Client: The target is Ribonuclease P/MRP protein subunit POP5 from Branchiostoma.
Target sequence: MVRFKHRYVLAELVFGNDLLVYNVTQRVVYAAVRDIIEQLHGGYGIGLFTPGMSVKYINEYTRMVMVRCRRENLKILASAIPFIKHLPDGKGGQFPCFLRTLHVGGSIKACQKWLVQHNRQVLPTLLLRCTSEEEKSRMRKSIFDSTIVKEEPWTEGKNDT
Starting minibinder sequence, our first template: DLDFYEKLPKELADKLESLYKQGKTKEAVIEFVKFVSGEDGFSFFSEEELEALAKQYIKFINQ

In silico complex, binder last:
């Protein structure tokens, strides 16, 4: 039984510091969003706005991330994103980073369609930045093998809370 | 705050800097929020909601 409709925000991670490569995970992004929601809305807001919220996808090369939320909480999620100015570096510190929303979809399938087109557009530019054929091969494989469907097959009933 | 300017499109960065120099911090924050919210996310917010977000953002960064 499905009680909740969801929305999916596709955003690009933009790093303020080019000198370091950070391995940003789904957990890191989720924690950043949750922490902003707590700072803006308090502990009551955590209980109200984070049910049904999760990070469904991330790619290290395109730096694309997908955040799911319940439909009624889309404005809360969208309003929290501009407040993210740093991400944790895994050593107790932080590095400058912001998120730029590129697309909002009503389903994972709609977002996957958009993402395939986006990846097609950006891949040539990313390949020009590679320094070796090994790096190019890893990038192509990561971008096209790591689809939303393969990485996060999801049914609405599994995340009903 | 200045850490973001190098990663923004030049036109936006110049606009934000100009607004900041004029003492129009709220307007600068609104432009930044519009940029990071994208076309899809931007259409969710009314002008009143954008102004409210800008005030909250200014309060947040001054902590």
């Amino acid at each position: 039984m499905v009680r909740f409709k969801h929305r999916y925000v596709l955003a690009e991670l933009v790093f303020g510091n080019d000198l370091l490569v950070y391995n940003v995970t789904q957990r890191v992004v989720y924690a950043a969003v949750r922490d902003i929601i707590e700072q803006l809305h308090g502990g009551y807001g955590i209980g109200l706005f984070t049910p049904g919220m999760s990070v469904k996808y991330i790619n290290e090369y395109t730096r694309m991330v997908m955040v799911r939320c319940r439909r009624e909480n889309l404005k809360i999620l969208a309003s929290a994103i501009p407040f993210i100015k740093h991400l944790p570096d895994g050593k107790g510190g932080q590095f400058p980073c912001f998120l730029r929303t590129l697309h909002v979809g009503g389903s994972i399938k709609a977002c996957q369609k958009w993402l395939v087109q986006h990846n097609r557009q950006v891949l040539p530019t990313l390949l020009l930045r590679c320094t070796s054929e090994e790096e190019k091969s890893r990038m192509r494989k990561s971008i096209f093998d790591s689809t939303i469907v393969k990485e996060e097959p999801w049914t609405e009933g599994k995340n009903d809370t | 705050d200045l850490d973001f300017y190098e990663k923004l499109p030049k036109e936006l960065a110049d606009k934000l800097e100009s607004l900041y120099k004029q003492g129009k911090t709220k307007e600068a924050v609104i432009e930044f929020v519009k940029f990071v919210s994208g076309e899809d996310g931007f259409s969710f917010f009314s002008e009143e909601e954008l102004e409210a977000l800008a005030k909250q953002y200014i309060k947040f960064i001054n902590q």
Every structure and binding effect discussed here is a computational prediction, not a measurement.

Client: The first design is G41D+Y57E. In the template, G41 in helix 4 only grazes the target's V104, while Y57 in helix 5 lies against the target's P82 and F83. Is predicted binding to the target worse or better with these mutations?

Consultant: Worse, by a wide margin, in the predictions. The model finds no reliable placement for this variant, so the new contacts of D41 and E57 can't be read. A likely reason is that both mutations put negative charge beside mostly nonpolar target side chains. They came together, so the blame can't be divided. The template stays as it was.

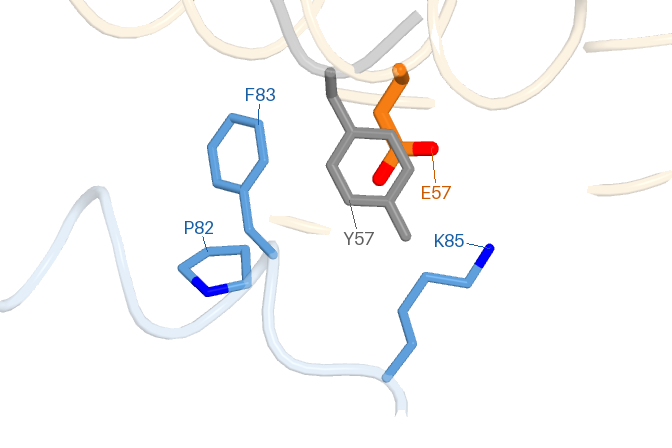
Close-up of Y57E laid onto the earlier design's pose, with the old side chain gray, the new one orange and target residues P82, F83 and K85 blue. Throughout, dashed lines are the polar contacts of just the one model drawn; the text follows the consensus of the predictions, so the two can differ.

Client: Next is D40Y. D40, in helix 4, hydrogen-bonds to the target's H103 and to the backbone of its V104, and also packs against V104. I'd welcome your opinion on whether D40Y pushes the predicted affinity up or down.

Consultant: Neither direction, it seems; the prediction is about level. Y40 gives up H103 but keeps both the hydrogen bond to V104's backbone and the packing on V104. Tyrosine is larger than aspartate and still able to hydrogen-bond, which may balance the loss. The template is unchanged.

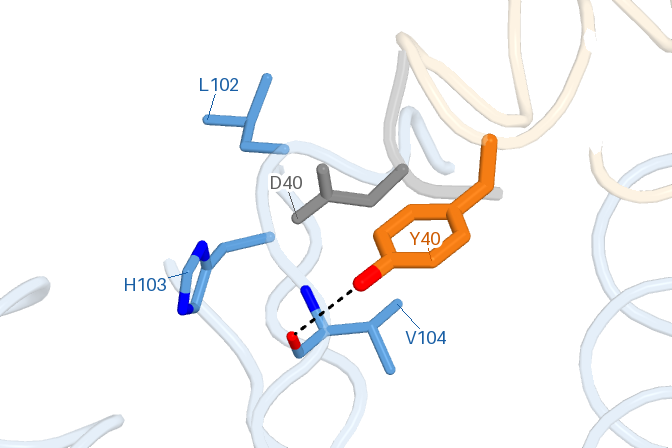
Close-up of D40Y, with target residues L102, H103 and V104.

Client: Now D3N+F60V. D3, in helix 1, just brushes the target's G16. F60, in helix 5, packs against the target's I36, Q39 and F83. What is the net effect on predicted binding when the template takes both mutations?

Consultant: No net effect is predicted. N3 makes only glancing contact with the target's H86 and P96, and V60 keeps Q39 alone, as expected of a smaller side chain. Nearby, the binder's F44 loses its packing on the target's K75 while F45 gains it. The contacts don't explain why losing so much of F60's surface costs nothing. The template stays.

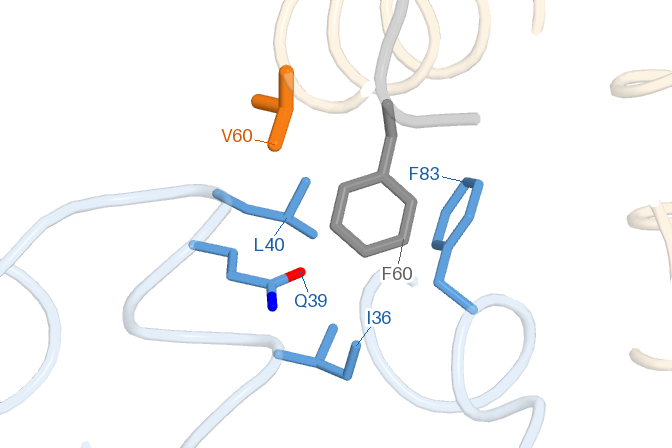
Close-up of F60V, with target residues I36, Q39, L40 and F83.

Client: The next design is K7P+F35H. K7, in helix 1, packs on the target's V14, F15 and G16 and forms a salt bridge with its D18. F35, in helix 3, packs on the target's F98 and R100. Does this pair reduce the predicted affinity?

Consultant: Yes, affinity is predicted to fall sharply. Again no trustworthy placement emerges, so there are no new contacts to describe. Proline has no charge to pair with the target's D18, and histidine is smaller and more polar than phenylalanine; either change, or both, could be responsible. The template is kept.

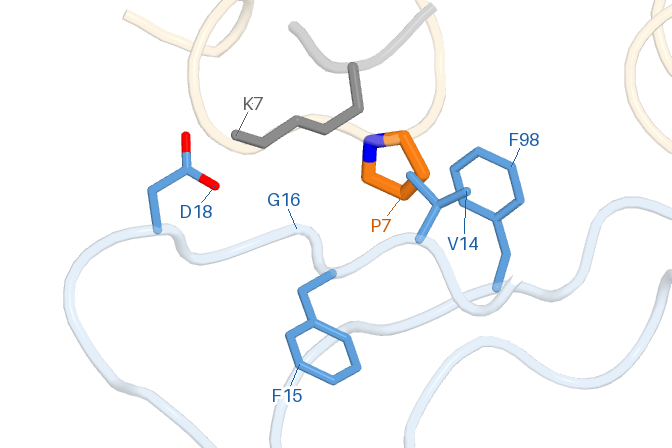
Close-up of K7P laid onto the earlier design's pose, with target residues V14, F15, G16, D18 and F98.

Client: Then F35M+Y57L. F35 still packs on the target's F98 and R100, and Y57 on its P82 and F83. Is this variant predicted to be a poorer binder than the template?

Consultant: Yes, a poorer binder, by prediction. The model can't place M35 or L57 with confidence either. Both mutations remove an aromatic ring while keeping a nonpolar side chain, so greasiness alone may not be enough at one or both positions. The pair can't tell us which. The template doesn't change.

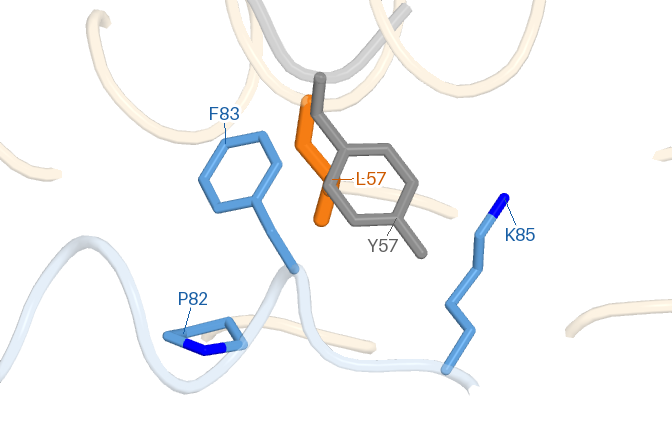
Close-up of Y57L, with target residues P82, F83 and K85.

Client: Next, F4I+F35Y. F4, in helix 1, packs on the target's K85 and F98, and F35 is on the target's F98 and R100 as before. Describe the predicted binding consequence.

Consultant: Improvement. I4 keeps K85 and F98 and adds the target's P96 and C97. Y35 holds on to F98 and R100 and gains a hydrogen bond to R100. The binder's F45 also picks up the target's K75. Tyrosine plausibly helps by keeping the ring and adding a polar group, but the two mutations aren't separated. Both are carried into the template.

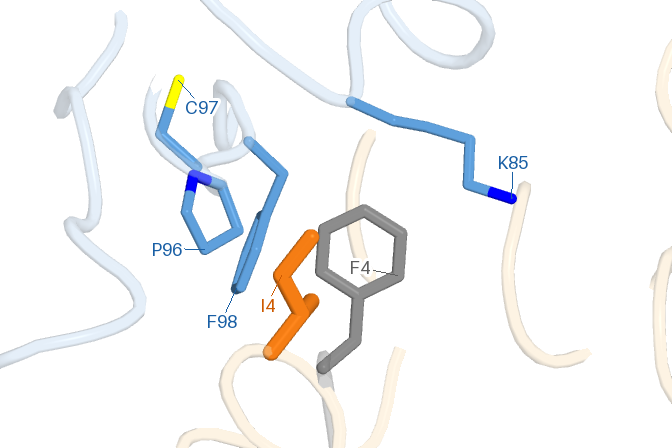
Close-up of F4I, with target residues K85, P96, C97 and F98.

Client: On that template, G38N+D40N. G38, in a loop, skims the target's T101. D40 hydrogen-bonds to the target's H103 and to V104's backbone, and packs on both residues. Is predicted binding worse or better?

Consultant: Worse, according to the predictions. N38 has no lasting contact with the target, and N40 merely grazes the target's R100 and L102, so both hydrogen bonds from position 40 are gone. The binder's L53 also loses the target's F83. Losing V104 may matter, since D40Y kept that contact and held level, but G38N clouds the reading. The template stays.

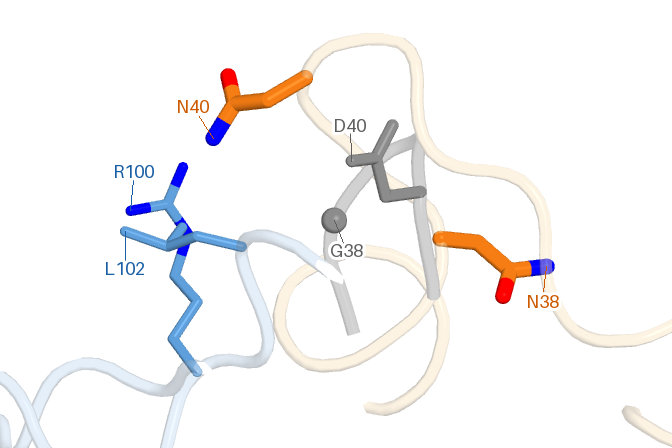
Close-up of G38N and D40N, with the old binder laid onto the new pose and target residues R100 and L102.

Client: V33I+S37N comes next, both in helix 3. V33 packs on the target's P82, while S37 lightly touches its P82 and T101. I'd welcome your opinion on whether the pair pushes predicted affinity up or down.

Consultant: Up, the predictions say. I33 still packs on P82. N37's side chain now hydrogen-bonds to the backbone of the target's A78 and packs on that residue. Elsewhere, the binder's V36 trades the target's F98 for I81, D40 loses H103 and F44 loses A78. Asparagine is larger than serine, which may explain the new reach to A78. The credit is shared, and both mutations join the template.

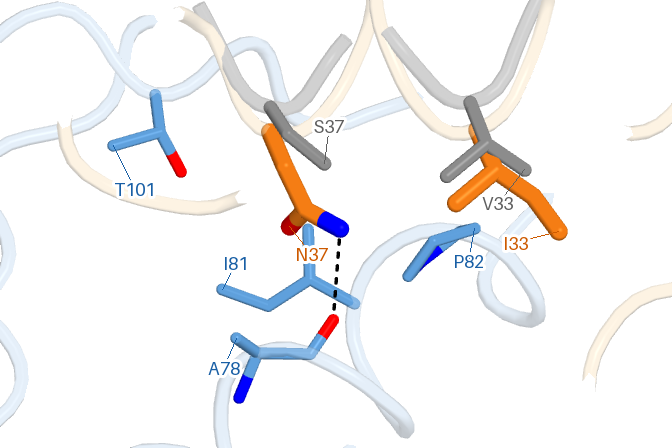
Close-up of V33I and S37N, with target residues A78, I81, P82 and T101.

Client: Now a single mutation, G41L. G41 barely meets the target's A78 and V104. What is the net effect on predicted binding?

Consultant: A net gain in predicted binding. L41 packs against the target's V9, L74, A78, T101 and V104, and the binder's K7 also gains the target's F98. The likely reason is simple: glycine has no side chain to offer a mostly nonpolar patch, and leucine does. Nothing else was mutated, so this gain belongs to G41L. It enters the template.

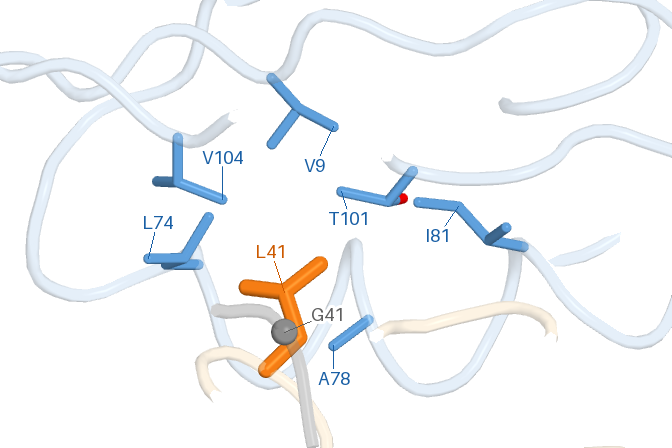
Close-up of G41L, with target residues V9, L74, A78, I81, T101 and V104.

Client: Next, I4L+L41E. I4 now packs on the target's P96, C97 and F98, and L41 on the five residues you just named. Does this design reduce the predicted affinity?

Consultant: Yes, affinity is predicted to decrease. L4 keeps its three contacts and adds the target's K85, but E41 holds no steady contact at all. The binder's F42 gains V104 and its F44 loses K75. A charged glutamate probably suits that nonpolar patch poorly, so suspicion falls on L41E, though the pair doesn't prove it. The template stands.

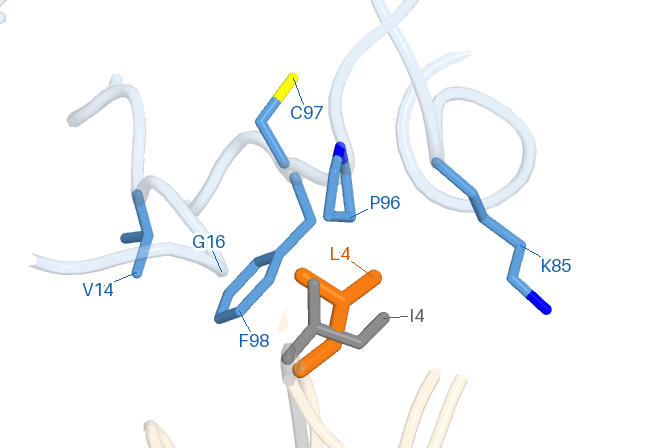
Close-up of I4L, with target residues V14, G16, K85, P96, C97 and F98.

Client: Then D40E+F44L, both in helix 4. In the present template D40 has no steady contact with the target. F44 packs on the target's L74 and K75, and its backbone hydrogen-bonds to K75. Is this variant predicted to be a poorer binder than the template?

Consultant: No, it is predicted to be a better binder. E40 packs on the target's V104, and L44 reproduces every contact F44 had. The binder's D1 also gains a hydrogen bond to the target's H86. Glutamate is longer than aspartate, which may let it reach V104. The mutations weren't tested apart, and both go into the template.

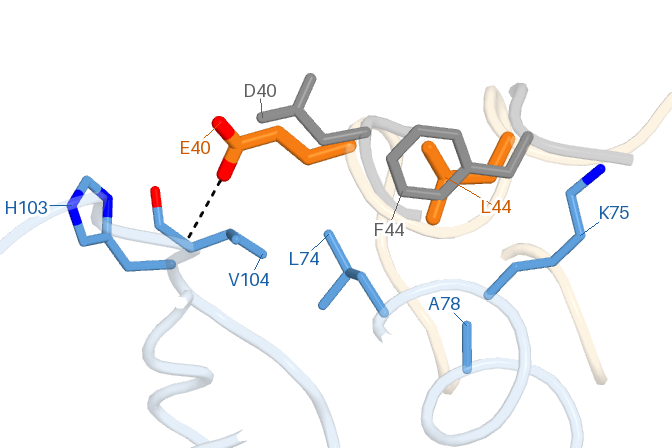
Close-up of D40E and F44L, with target residues L74, K75, A78, H103 and V104.

Client: The next design is D3F+N37W. D3 packs on the target's G16 and P96. N37 hydrogen-bonds to the backbone of the target's A78 and packs on its A78 and P82. Describe the predicted binding consequence.

Consultant: None. F3 finds no stable contact, while W37 keeps everything N37 had; tryptophan is bulky but can still hydrogen-bond. Around them, L2's backbone hydrogen-bonds to the target's K85, I4 gains G16 and F32 gains F98. Against that, D1 loses H86, L41 loses V9 and F45 loses S79. These shifts may cancel out. The template is unchanged.

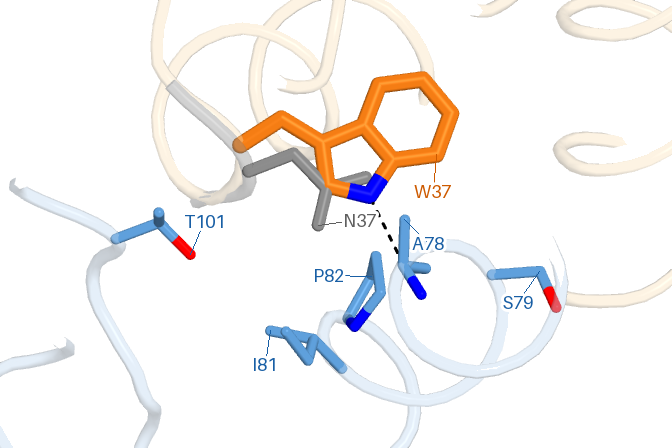
Close-up of N37W, with target residues A78, S79, I81, P82 and T101.

Client: E49W next. E49, in helix 5, makes a salt bridge with the target's K75. Is predicted binding worse or better with this mutation?

Consultant: Neither; it is predicted to be about unchanged. W49 packs on K75 and hydrogen-bonds to the target's S79. The binder's L44 loses its backbone hydrogen bond to K75, and Q56 loses the target's F83. An aromatic ring can sit favorably against a positively charged lysine, which may make up for the lost salt bridge. The template stays.

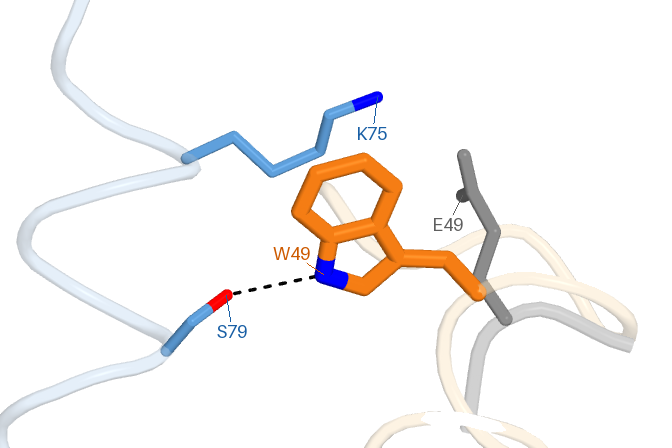
Close-up of E49W, with target residues K75 and S79.

Client: Now Y35L alone. Y35 packs on the target's F98 and R100 and hydrogen-bonds to R100. I'd welcome your opinion on whether this pushes predicted affinity up or down.

Consultant: Down, in the predictions. L35 just skims R100 and leaves F98 altogether. Leucine has neither the aromatic ring nor the hydrogen-bonding group, and losing them is the likely cause. Because the mutation stands alone, the predicted loss can be pinned on position 35. The template keeps Y35.

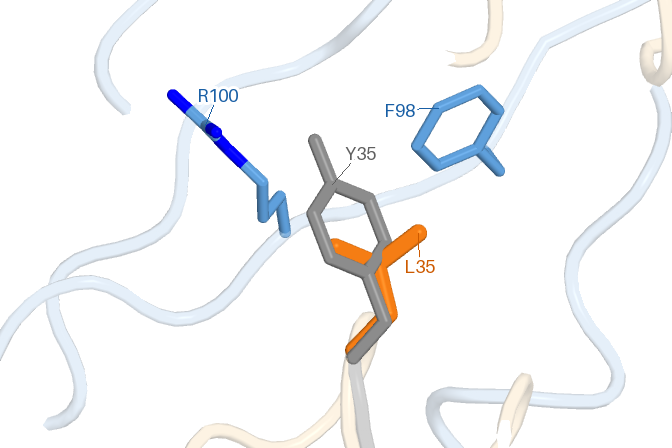
Close-up of Y35L, with target residues F98 and R100.

Client: Next, I33A+L44D. I33 packs on the target's P82. L44 packs on the target's L74 and K75, with its backbone hydrogen bond to K75. What is the net effect on predicted binding?

Consultant: A net loss, and a large one, is predicted. A33 still touches P82, and D44 keeps the backbone hydrogen bond but loses all its packing. Elsewhere, I4 gains the target's K85, V36 swaps I81 for F98, and Q56 hydrogen-bonds to L40's backbone; F45 loses S79 and Y57 loses K85. Both mutations cut nonpolar surface, and one adds charge, which probably hurts. Their shares are unknown. The template stays.

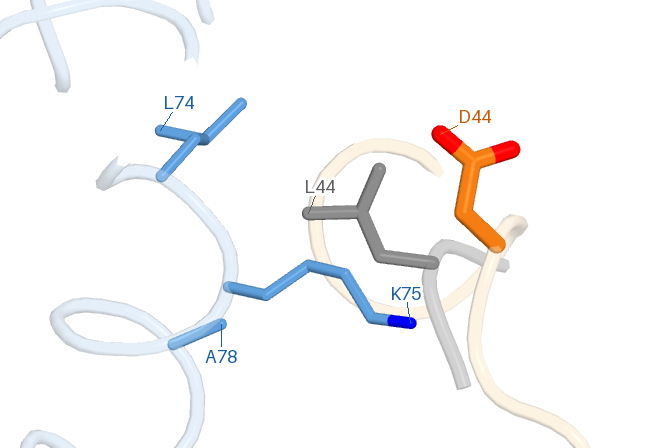
Close-up of L44D, with target residues L74, K75 and A78.

Client: L41F+I61P follows. L41 packs on the target's V9, L74, A78, T101 and V104, and I61, in helix 5, on its K85. Does this design reduce the predicted affinity?

Consultant: Yes, affinity is predicted to decrease. F41 keeps all five contacts and adds the target's L77 and I81, whereas P61 has no steady contact. The binder's F60 gains Q39 and L40, but D3 loses G16, K7 loses F98 and Y57 loses its hydrogen bond to K85. Proline is smaller than isoleucine and fits poorly within a helix, so I61P may be the culprit, but that isn't isolated. The template is kept.

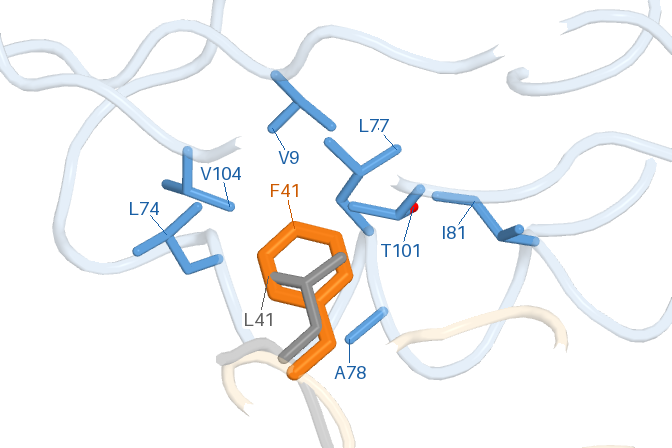
Close-up of L41F, with target residues V9, L74, L77, A78, I81, T101 and V104.

Client: Then N37L by itself. N37 hydrogen-bonds to the backbone of the target's A78 and packs on A78 and P82. Is this variant predicted to be a poorer binder than the template?

Consultant: No, an equivalent binder, as far as the predictions show. L37 drops the hydrogen bond but packs on A78, P82 and also the target's I81. The binder's D3 loses P96 and its I61 loses K85. Extra nonpolar contact may pay for the missing hydrogen bond. The template remains.

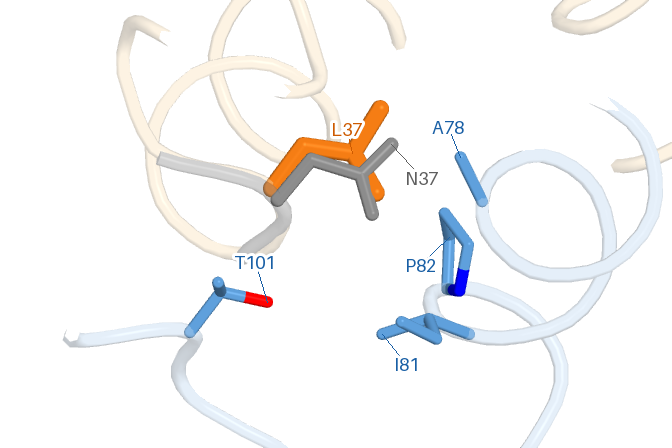
Close-up of N37L, with target residues A78, I81, P82 and T101.

Client: Next, F32W+E40V. F32, in helix 3, slightly touches the target's P82 and K85, and E40 packs on its V104. Describe the predicted binding consequence.

Consultant: None. W32 hydrogen-bonds to the backbone of P82 and packs on the target's K85 and F98, and V40 still packs on V104. I4 gains K85 and F60 gains Q39, but D1 loses H86, Q56 loses F83 and Y57 loses K85. Those losses may offset what the larger tryptophan adds. The template doesn't move.

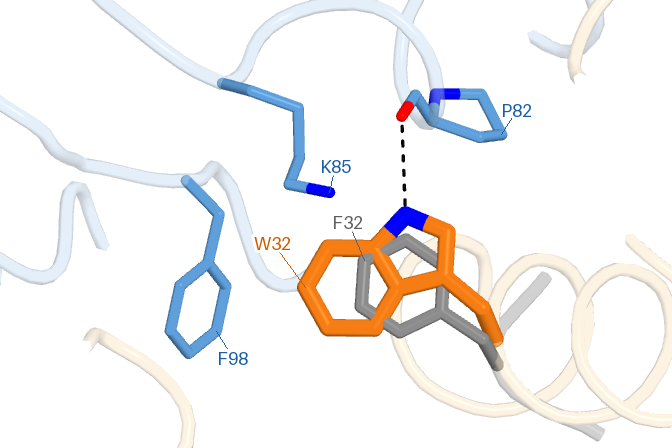
Close-up of F32W, with target residues P82, K85 and F98.

Client: And D3N+Y57S. D3 packs on the target's G16 and P96. Y57 packs on the target's P82, F83 and K85, and hydrogen-bonds to K85. Is predicted binding worse or better?

Consultant: Worse, the predictions say. N3 has no steady contact, and S57 keeps only F83. I4 and F32 gain K85 and V36 swaps I81 for F98, while D1 loses H86 and Q56 loses F83. Serine is small and has no ring, so Y57S is the likelier cause; D3N was level in its earlier pairing with F60V. That is still an inference. The template stays.

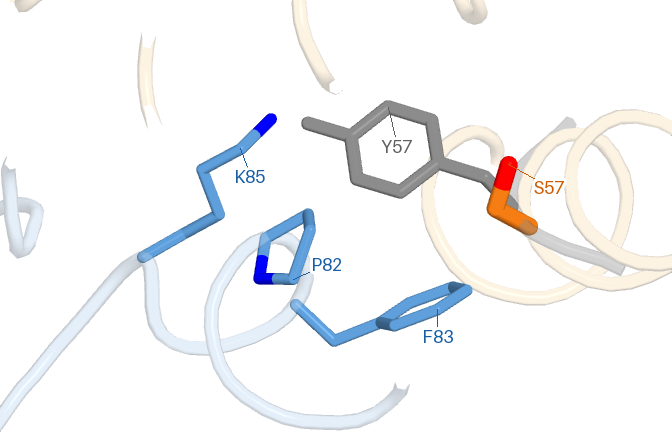
Close-up of Y57S, with target residues P82, F83 and K85.

Client: Which design stands at the end?

Consultant: The one carrying F4I+F35Y, V33I+S37N, G41L and D40E+F44L, predicted to bind far better than the start.
Final sequence: DLDIYEKLPKELADKLESLYKQGKTKEAVIEFIKYVNGEELFSLFSEEELEALAKQYIKFINQ

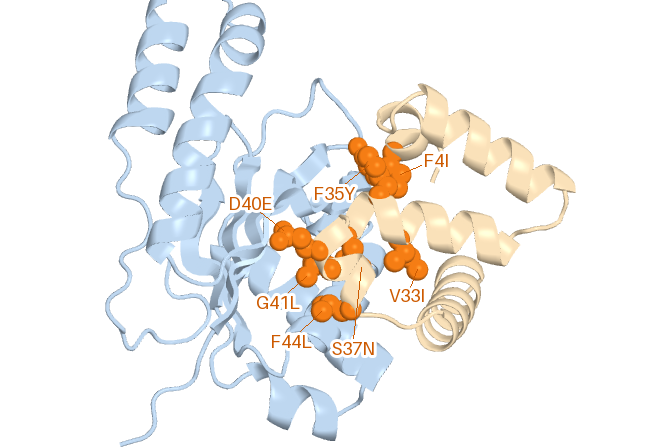
The whole final complex, with the target pale blue, the binder pale orange and the side chains that differ from the start shown as orange spheres.

Client: So what does this target want from a binder?

Consultant: The predictions favor a nonpolar side chain at position 41, facing the target's V9, L74, A78, T101 and V104. Leucine there improved on glycine by itself; aspartate and glutamate appeared only in losing pairs, and phenylalanine's extra contacts brought no visible gain.

Position 35 wants tyrosine, against the target's F98 and R100. Leucine alone was worse, and methionine and histidine sat in losing pairs. Tyrosine also looks best at 57, beside P82, F83 and K85: glutamate, leucine and serine all lost there, though always in company.

Positions 33 and 44 seem to want nonpolar bulk, since alanine and aspartate there together were far worse. Isoleucine serves well at 4, but leucine was never tested cleanly. At 40, keeping contact with V104 seems to matter more than the exact residue: tyrosine, glutamate and valine kept it without a predicted loss, while asparagine lost it in a losing pair.

Some positions look forgiving. Asparagine, tryptophan and leucine are about equal at 37, and either glutamate or tryptophan can meet the target's K75 from 49. K7 pairs with the target's D18 and is worth keeping, though its only replacement came alongside F35H.

What to avoid, on these predictions, is charge against the nonpolar patch, loss of the rings at 35 and 57, and, more tentatively, proline at 7 or 61.